# Redesigning a minibinder against a PadR domain protein

The target is the transcription regulator PadR N-terminal domain-containing protein from unclassified Candidatus Micrarchaeota.

Target sequence: MVNSVAAKKGCCPKKHGAKFLSLFLIWRLARSPMHAYALMGEIRELAISPCKPSTIYVILDALEKRGLIRGRLRMHGKRARKTYATTSEGKALFKKIKKDKIKGLIREFIGALL

Starting minibinder: NFLEEYKKKLEKVIKGNKRLQRVERIMMYFAKRAVAAKNDKEEKEFLLDTLETMYEAIEEKAKHKEAVELFKELLEAAIEKVRSN

The predicted pose of the binder on its target:
Amino acid sequence: MVNSVAAKKGCCPKKHGAKFLSLFLIWRLARSPMHAYALMGEIRELAISPCKPSTIYVILDALEKRGLIRGRLRMHGKRARKTYATTSEGKALFKKIKKDKIKGLIREFIGALL
Amino acid sequence: NFLEEYKKKLEKVIKGNKRLQRVERIMMYFAKRAVAAKNDKEEKEFLLDTLETMYEAIEEKAKHKEAVELFKELLEAAIEKVRSN
């Protein structure tokens, strides 16, 4: 599902980072919408993924095409800003993911950093 | 308030270590959300699972003992905050 879509797109060098990033994005954007600039800044500052920004946009596009998140363009002056939010389908999918799978991804990600 | 205390302590200990700085940023992110948590059962459950899992992931690490002890203390404080809400 979310993880298989991310893996299909040839994500960043560390597989656990891409899978965790997909789950993180669904969870994070369910809490509050974020425009693309702020989201990209947060992902990079958090060091959740060492992926290039273009790879992160591939993940966002895949999640959006699956209807798990939705991006909407908003004009702010002359600049178009894309704001992302998790859809009802994305929230439902996150609830169906088993707790053990989520825990396994977190352990793998943190363990790889230490 | 515990967030600023641990941020200052960790900054000195992890200076010059990019991997530890990544770990600090991730843990601080979730600790901050633990402080801001409200009556959202789903968010609280996810935060608790995440914080506890991170604690378990570092509990056995022999390297970076000073940083690991501070990370454990930060995580314990955040877990307590979620449970008290």
């Amino acid at each position: 599902m979310v993880n298989s879509v991310a893996a299909k797109k040839g994500c960043c060098p560390k597989k656990h980072g891409a899978k965790f990033l997909s789950l993180f994005l669904i969870w994070r954007l369910a809490r509050s919408p974020m425009h693309a600039y702020a989201l990209m800044g947060e992902i990079r500052e958090l060091a959740i993924s060492p992926c290039k920004p273009s790879t992160i946009y591939v993940i966002l596009d895949a999640l959006e095409k699956r209807g798990l998140i939705r991006g909407r363009l908003r004009m702010h002056g002359k600049r178009a800003r894309k704001t992302y939010a998790t859809t009802s389908e994305g929230k439902a999918l996150f609830k169906k993911i088993k707790k053990d799978k989520i825990k396994g991804l977190i352990r793998e990600f943190i363990g790889a950093l230490l | 308030n515990f967030l600023e205390e641990y941020k200052k302590k960790l900054e000195k200990v992890i200076k010059g270590n990019k991997r530890l700085q990544r770990v600090e940023r991730i843990m601080m992110y979730f600790a901050k959300r633990a402080v801001a948590a409200k009556n959202d059962k789903e968010e609280k459950e996810f935060l608790l699972d995440t914080l506890e899992t991170m604690y378990e992931a570092i509990e056995e690490k022999a390297k970076h003992k000073e940083a690991v002890e501070l990370f454990k203390e930060l995580l314990e404080a955040a877990i307590e905050k979620v449970r008290s809400n």

Every structure and every judgment of binding here is a computational prediction, not a measurement.

Round 1. With E42L+E43K, predicted affinity decreases sharply relative to the starting design, which serves as the first reference. Binder E42 originally grazes target F94 and K95, and binder E43 lies against target R31; the variant cannot be placed reliably. Removing two acids and adding a lysine near an arginine plausibly spoils the charge match, though the two replacements cannot be judged separately.

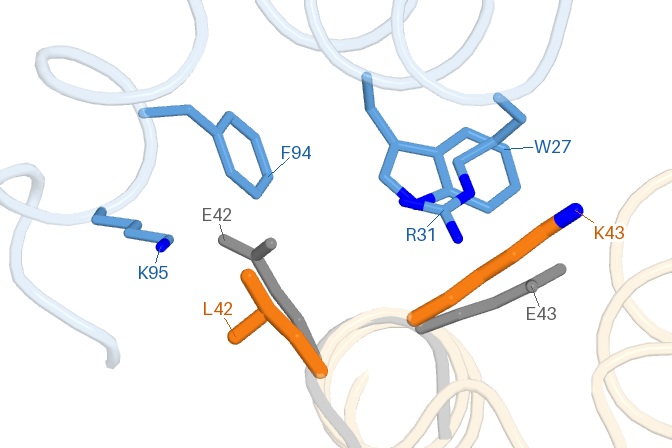
E42L+E43K laid onto the earlier pose near target W27, R31, F94 and K95, with old side chains gray, new ones orange and target residues blue. Only one of the repeated predictions is pictured each time, with dashes for its possible hydrogen bonds; some don't hold up in repeat predictions, and the text doesn't count them.

Round 2. F46L leaves predicted affinity essentially unchanged. In the binder's third helix, leucine touches target W27 and F94 just as phenylalanine does, and binder R33 gains a salt bridge to target E42. This hydrophobic patch seems to accept a nonpolar side chain without a ring. The reference keeps F46.

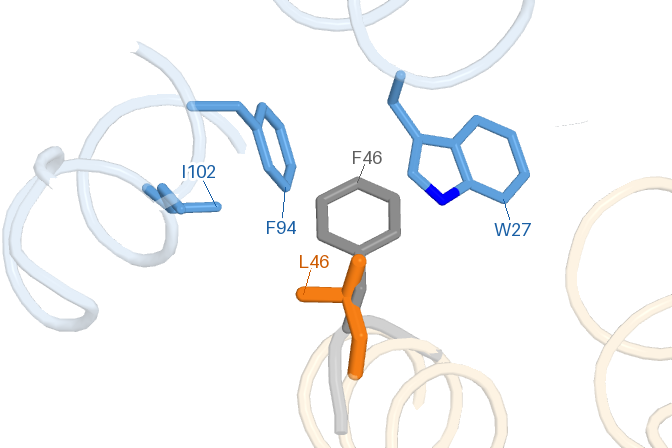
F46L beside target W27, F94 and I102.

Round 3. R22M+E42Q is expected to hurt binding. In the binder's second helix, M22 retains the arginine's contact with target A47 and adds target L113. Binder Q42 loses the glutamate's light touch on the target, and nearby binder D40 loses its salt bridge to target R31. Weaker charge pairing may outweigh the added nonpolar contact, and the pair is dropped.

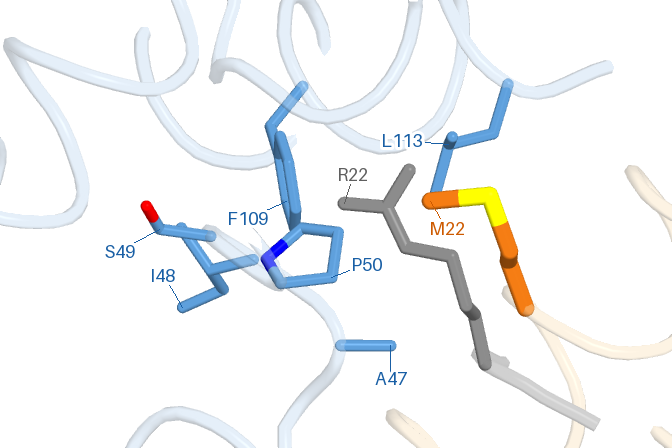
R22M near target A47, P50, F109 and L113.

Round 4. R33D makes no appreciable difference to predicted affinity. Binder R33 rests on target W27, close to the like charge of target R28. Aspartate keeps the W27 contact and pairs with target R31, but binder D40 gives up its own bridge to that arginine. One ion pair appears simply to replace another, and the reference stands.

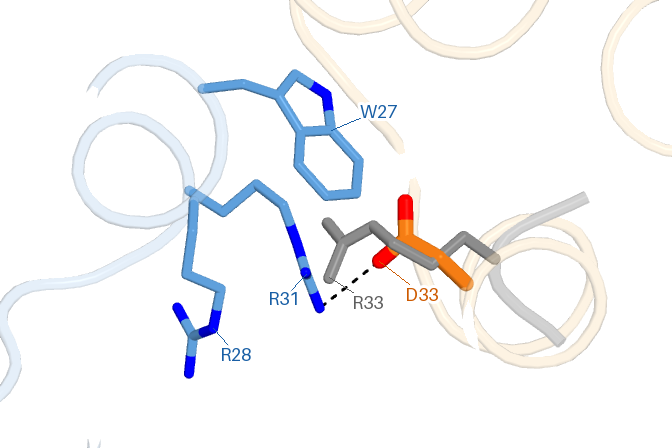
R33D with target W27, R28 and R31.

Round 5. Predicted affinity decreases steeply with R19D+F30Y. In the reference, binder R19 only brushes target A112 and L113, while binder F30 lies against target F24. The variant has no dependable pose, so its contacts cannot be read. A hydroxyl could be costly on that nonpolar surface, but the charge reversal at position 19 could also contribute.

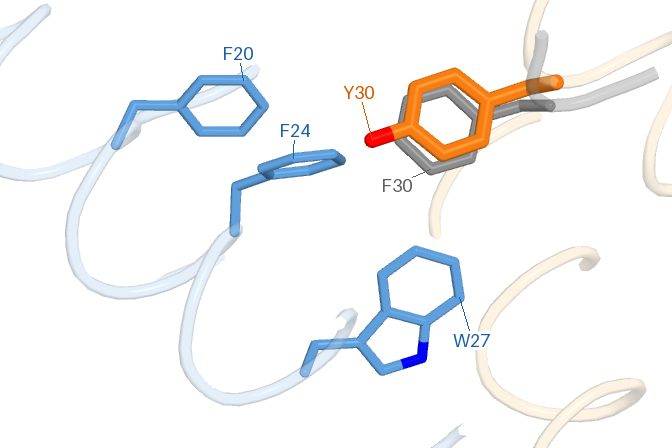
F30Y near target F20, F24 and W27.

Round 6. T53D is expected to hurt. Binder T53, in the third helix, touches target K103, I106 and R107. An acid might seem well suited to two basic neighbors, yet aspartate forms no salt bridge and loses the R107 contact. It probably pays to shed water beside I106 without recovering that cost, so threonine stays.

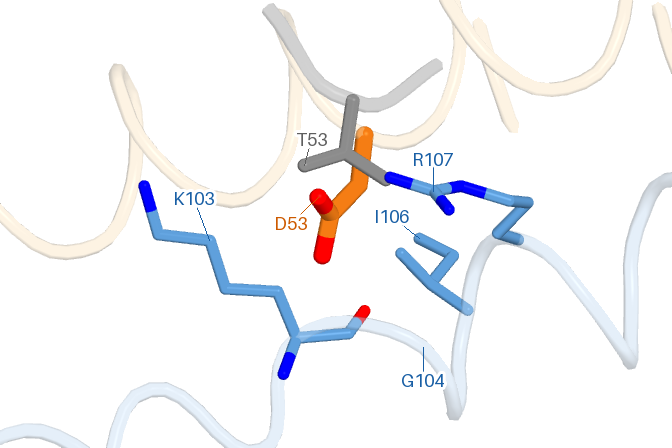
T53D among target K103, I106 and R107.

Round 7. Predicted affinity holds steady with R22P. Binder position 22 trades its contact with target A47 for one with target L113. Elsewhere, binder F30 reaches target L46, while binder K61 leaves target L114. Even proline, which often disturbs helices, is tolerated, suggesting that this arginine contributes little at this stage. The replacement is not adopted.

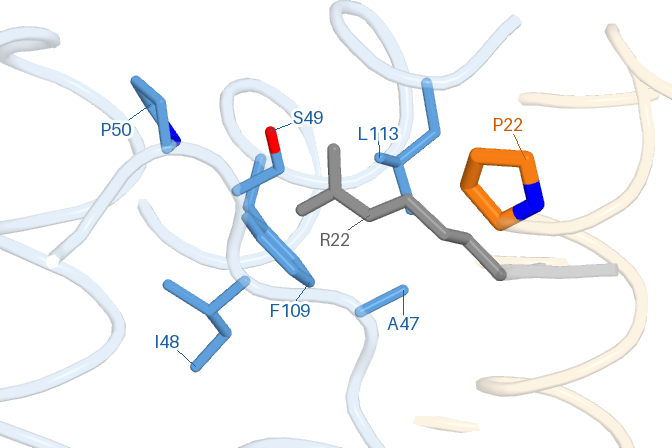
R22P near target A47, P50, F109 and L113.

Round 8. With I26G+T50V, predicted affinity increases. Binder I26 sits against target F109, whereas glycine only skims target E45 and L46. Binder V50 keeps the threonine's contact with target I106, offering a methyl group in place of a hydroxyl. Binder F30 now reaches target F20 and L46 as well as F24, although binder I58 loses target L114. Removing bulk may let the second helix settle closer, and valine may suit I106 better, but neither effect is isolated. Both replacements enter the reference.

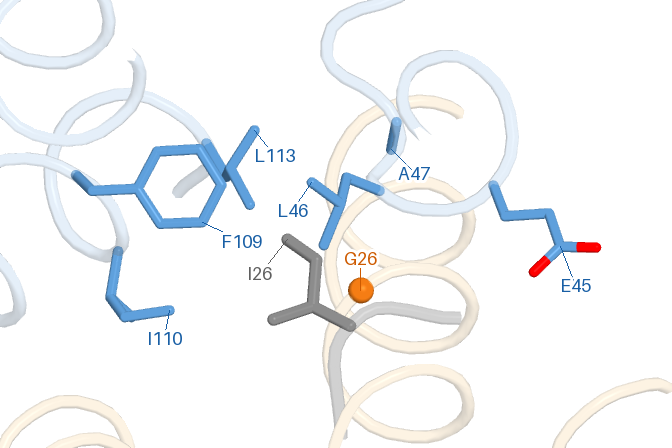
I26G near target E45, L46, F109 and I110.

Round 9. D40N+A57R decreases predicted affinity. In a binder loop, the neutral N40 loses the aspartate's salt bridge to target R31. Binder R57 keeps the alanine's contact with target I110 and hydrogen-bonds to the backbone of target R107, but brings its positive charge close to that arginine's. Both changes look electrostatically unfavorable, and neither is kept.

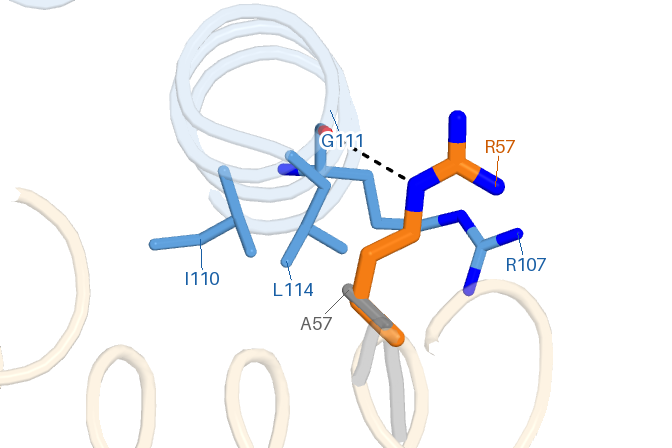
A57R beside target R107, I110 and G111.

Round 10. F30H+E56D is expected to hurt considerably. The reference has binder F30 nestled among target F20, F24 and L46, and binder E56 paired with target R107; no trustworthy pose emerges for the variant. Histidine is more polar than phenylalanine and aspartate has less reach than glutamate, so either could be responsible. The loss does echo the earlier pair that put a polar ring at position 30.

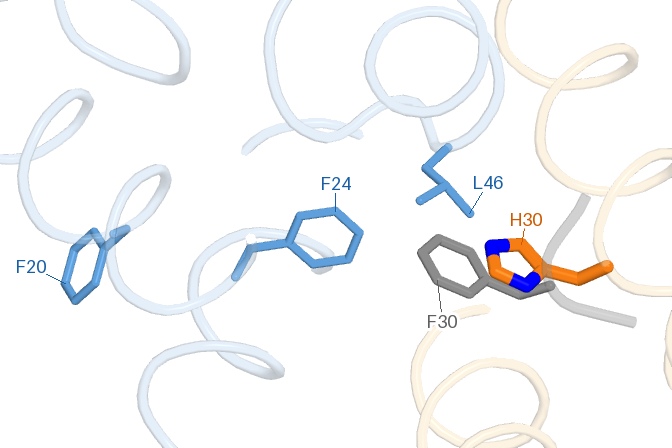
F30H with target F20, F24 and L46.

Round 11. R33D+F46Y brings a large decrease in predicted affinity, and the binder's placement becomes uncertain. Before the change, binder R33 is near target R28, and binder F46 contacts target W27, F94 and I102. Since R33D alone was neutral, although on an earlier reference, suspicion falls on the tyrosine. A patch that accepts phenylalanine or leucine may have no partner for a hydroxyl.

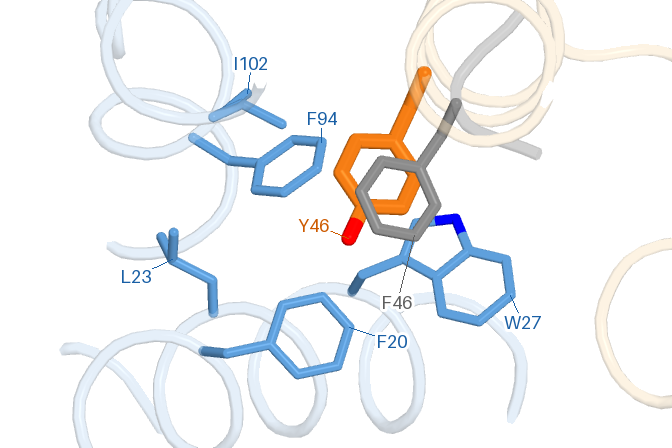
F46Y among target F20, L23, W27, F94 and I102.

Round 12. R19K+A57E is expected to help. Binder R19 by now touches target L114 and hydrogen-bonds to its backbone, whereas lysine makes only glancing contact with target L113 and L114. Binder E57 keeps the alanine's contact with target I110 and adds a salt bridge to target R107. An acid facing this arginine is the more evident source of the gain, though the replacements are tested only together. The pair becomes part of the reference.

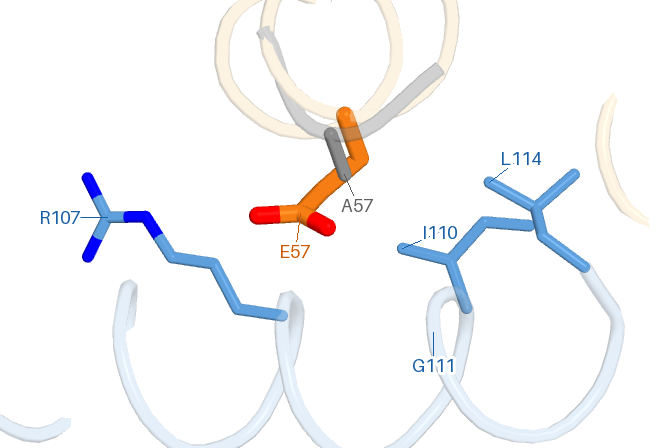
A57E beside target R107, I110 and G111.

Round 13. M28Y has no clear effect on predicted affinity. Although binder position 28 belongs to the second helix, neither methionine nor tyrosine makes lasting contact with the target there. A larger side chain presumably offers little where it has nothing to touch, and M28 remains.

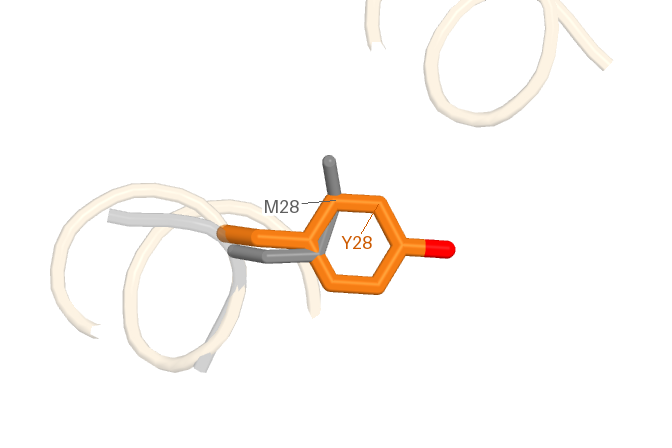
M28Y, with no target residue close enough to be drawn.

Round 14. Predicted affinity increases with E57D. The shorter acid still touches target R107, but loses both the salt bridge and the contact with target I110, so its own contacts do not explain the gain. Elsewhere, binder K19 settles against target L114, binder R22 hydrogen-bonds to the backbone of target L113, and binder T53 meets target K103. Aspartate may permit a better overall fit while keeping negative charge near R107. It is carried forward.

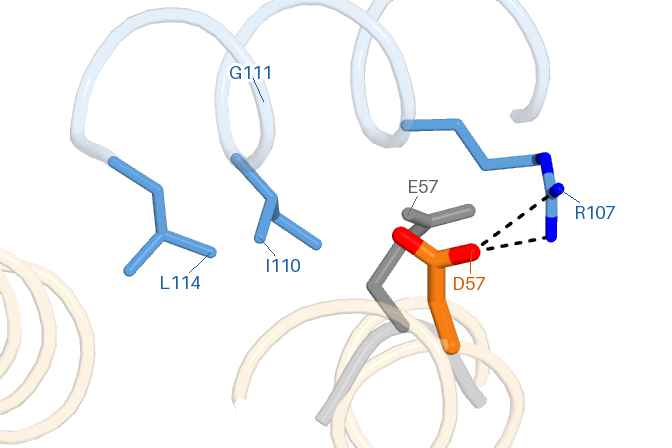
E57D beside target R107, I110 and G111.

Round 15. E42V is expected to hurt binding. In the current reference, binder E42 forms a salt bridge with target R31; valine touches target F94 instead. Binder E43 takes over the bridge and binder R33 pairs with target E45, apparently without making up the loss. This single replacement supports what rounds 1 and 3 suggest, that binder position 42 favors an acid. Glutamate is retained.

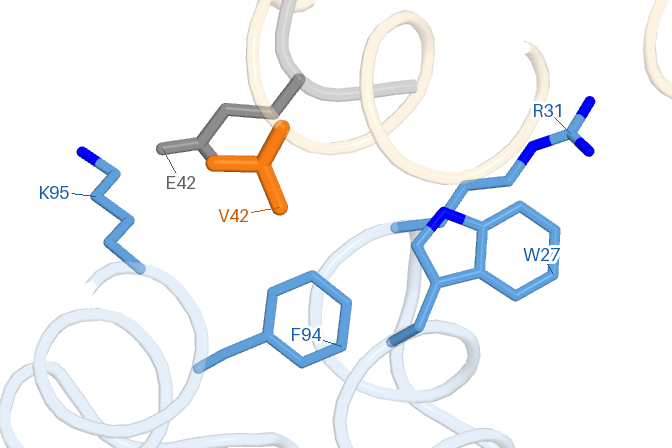
E42V near target W27, R31, F94 and K95.

Round 16. With Y29M+L47W, predicted affinity decreases greatly. Binder Y29 contacts target F24, E42 and L46 and hydrogen-bonds to that glutamate; methionine touches only target E45 and L46. Binder L47 rests on target W27, and the larger tryptophan spreads onto target F24 and L46 too. Meanwhile, binder F30 loses target F20 and F24. The tryptophan may crowd out F30, but the missing tyrosine hydrogen bond could matter as well.

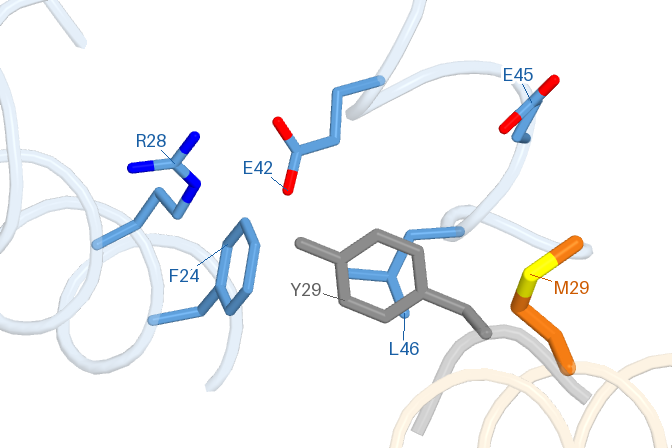
Y29M near target F24, E42, E45 and L46.

Round 17. K61N decreases predicted affinity. Binder K61, in the third helix, lies across target I110 and G111 and hydrogen-bonds to the backbone of target R107. Asparagine makes no lasting contact, probably because it is too short. Binder R22 also slips off target L113, and binder T53 off target K103. The reference keeps its lysine.

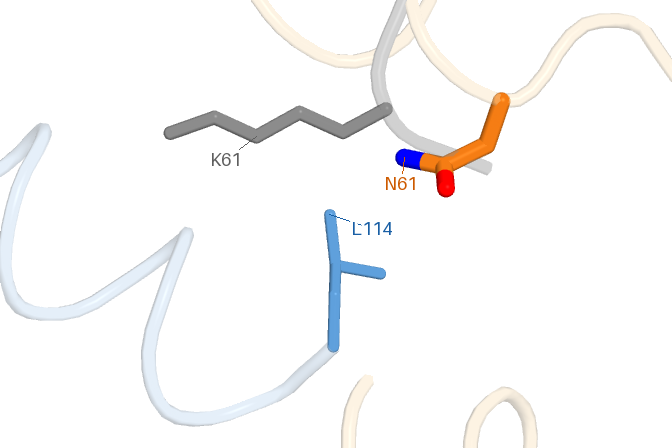
K61N near target L114, with the old binder laid onto the new pose.

Round 18. A large decrease in predicted affinity follows F30Y+R33I. Binder Y30 touches target F20, F24 and L46 as phenylalanine does, and binder I33 stays on target W27 while removing the like charge near target R28. These contacts do not account for the loss. Still, every variant with a polar ring at position 30 fares much worse, which points to a cost of burying polarity there, even though each includes a second replacement.

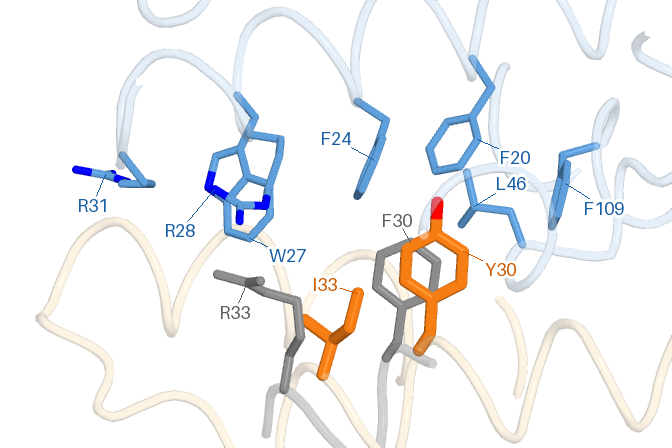
F30Y+R33I with target F20, F24, W27, R28 and L46.

Round 19. D57E+K61W is expected to hurt. Binder E57 regains the salt bridge to target R107 that aspartate lacks. Binder W61 touches target I110 and L114, but loses the lysine's backbone hydrogen bond and its contact with target G111. Binder R22 and T53 again come away from target L113 and K103. Both changes may contribute, since round 14 favors aspartate and round 17 favors lysine. Neither is kept.

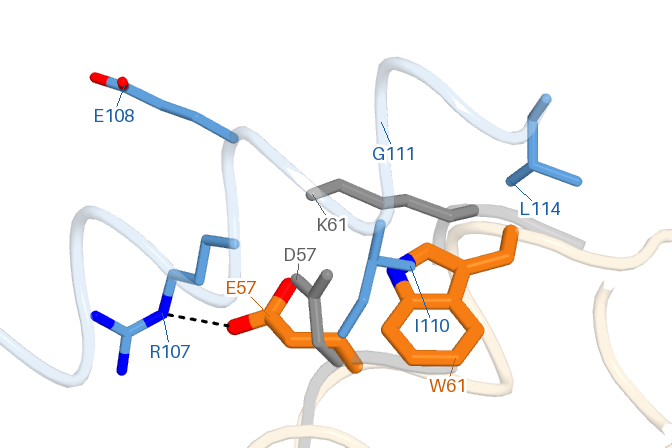
D57E+K61W beside target R107, I110, G111 and L114.

The best design overall is the reference from round 14, which differs from the start by R19K+I26G+T50V+A57D. Its predicted affinity is much higher than that of the starting design, and its interface is modelled with confidence.

Final minibinder: NFLEEYKKKLEKVIKGNKKLQRVERGMMYFAKRAVAAKNDKEEKEFLLDVLETMYEDIEEKAKHKEAVELFKELLEAAIEKVRSN

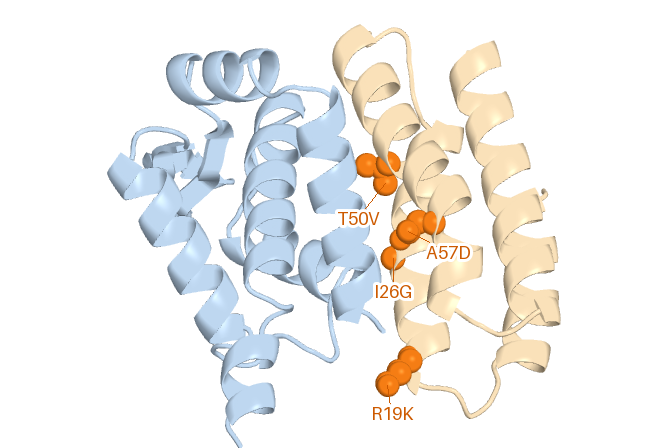
The final complex, with the target pale blue, the binder pale orange and the side chains that differ from the start as orange spheres.

For this target, the predictions favor a nonpolar center supplied by the binder's second and third helices. Binder F30 covers target F20, F24 and L46, while binder F46 meets target F20, L23, W27 and F94; leucine was also tolerated at position 46 in the starting design. Binder Y29 adds a ring and a hydrogen bond to target E42, and binder L47 rests on target W27. Binder V23, V50 and M54 extend the nonpolar surface to target L113 and L114, I106, and I110, respectively. Glycine at binder position 26 is favored together with V50.

Around that center, the predictions favor acids facing the target's basic residues: binder D40 and E42 at target R31, binder D49 at target K99, and binder D57 near target R107. They also prefer threonine over aspartate at binder position 53, and a long lysine at position 61 that can reach the target backbone.

The changes to avoid are removing the acid at binder position 42, putting one at 53, and giving up K61. On the evidence of paired replacements, polar rings at 30 or 46, tryptophan at 47 and arginine at 57 also look unfavorable. A new salt bridge or a larger side chain is not enough to raise predicted affinity, so each is best judged by what happens to the rest of the interface.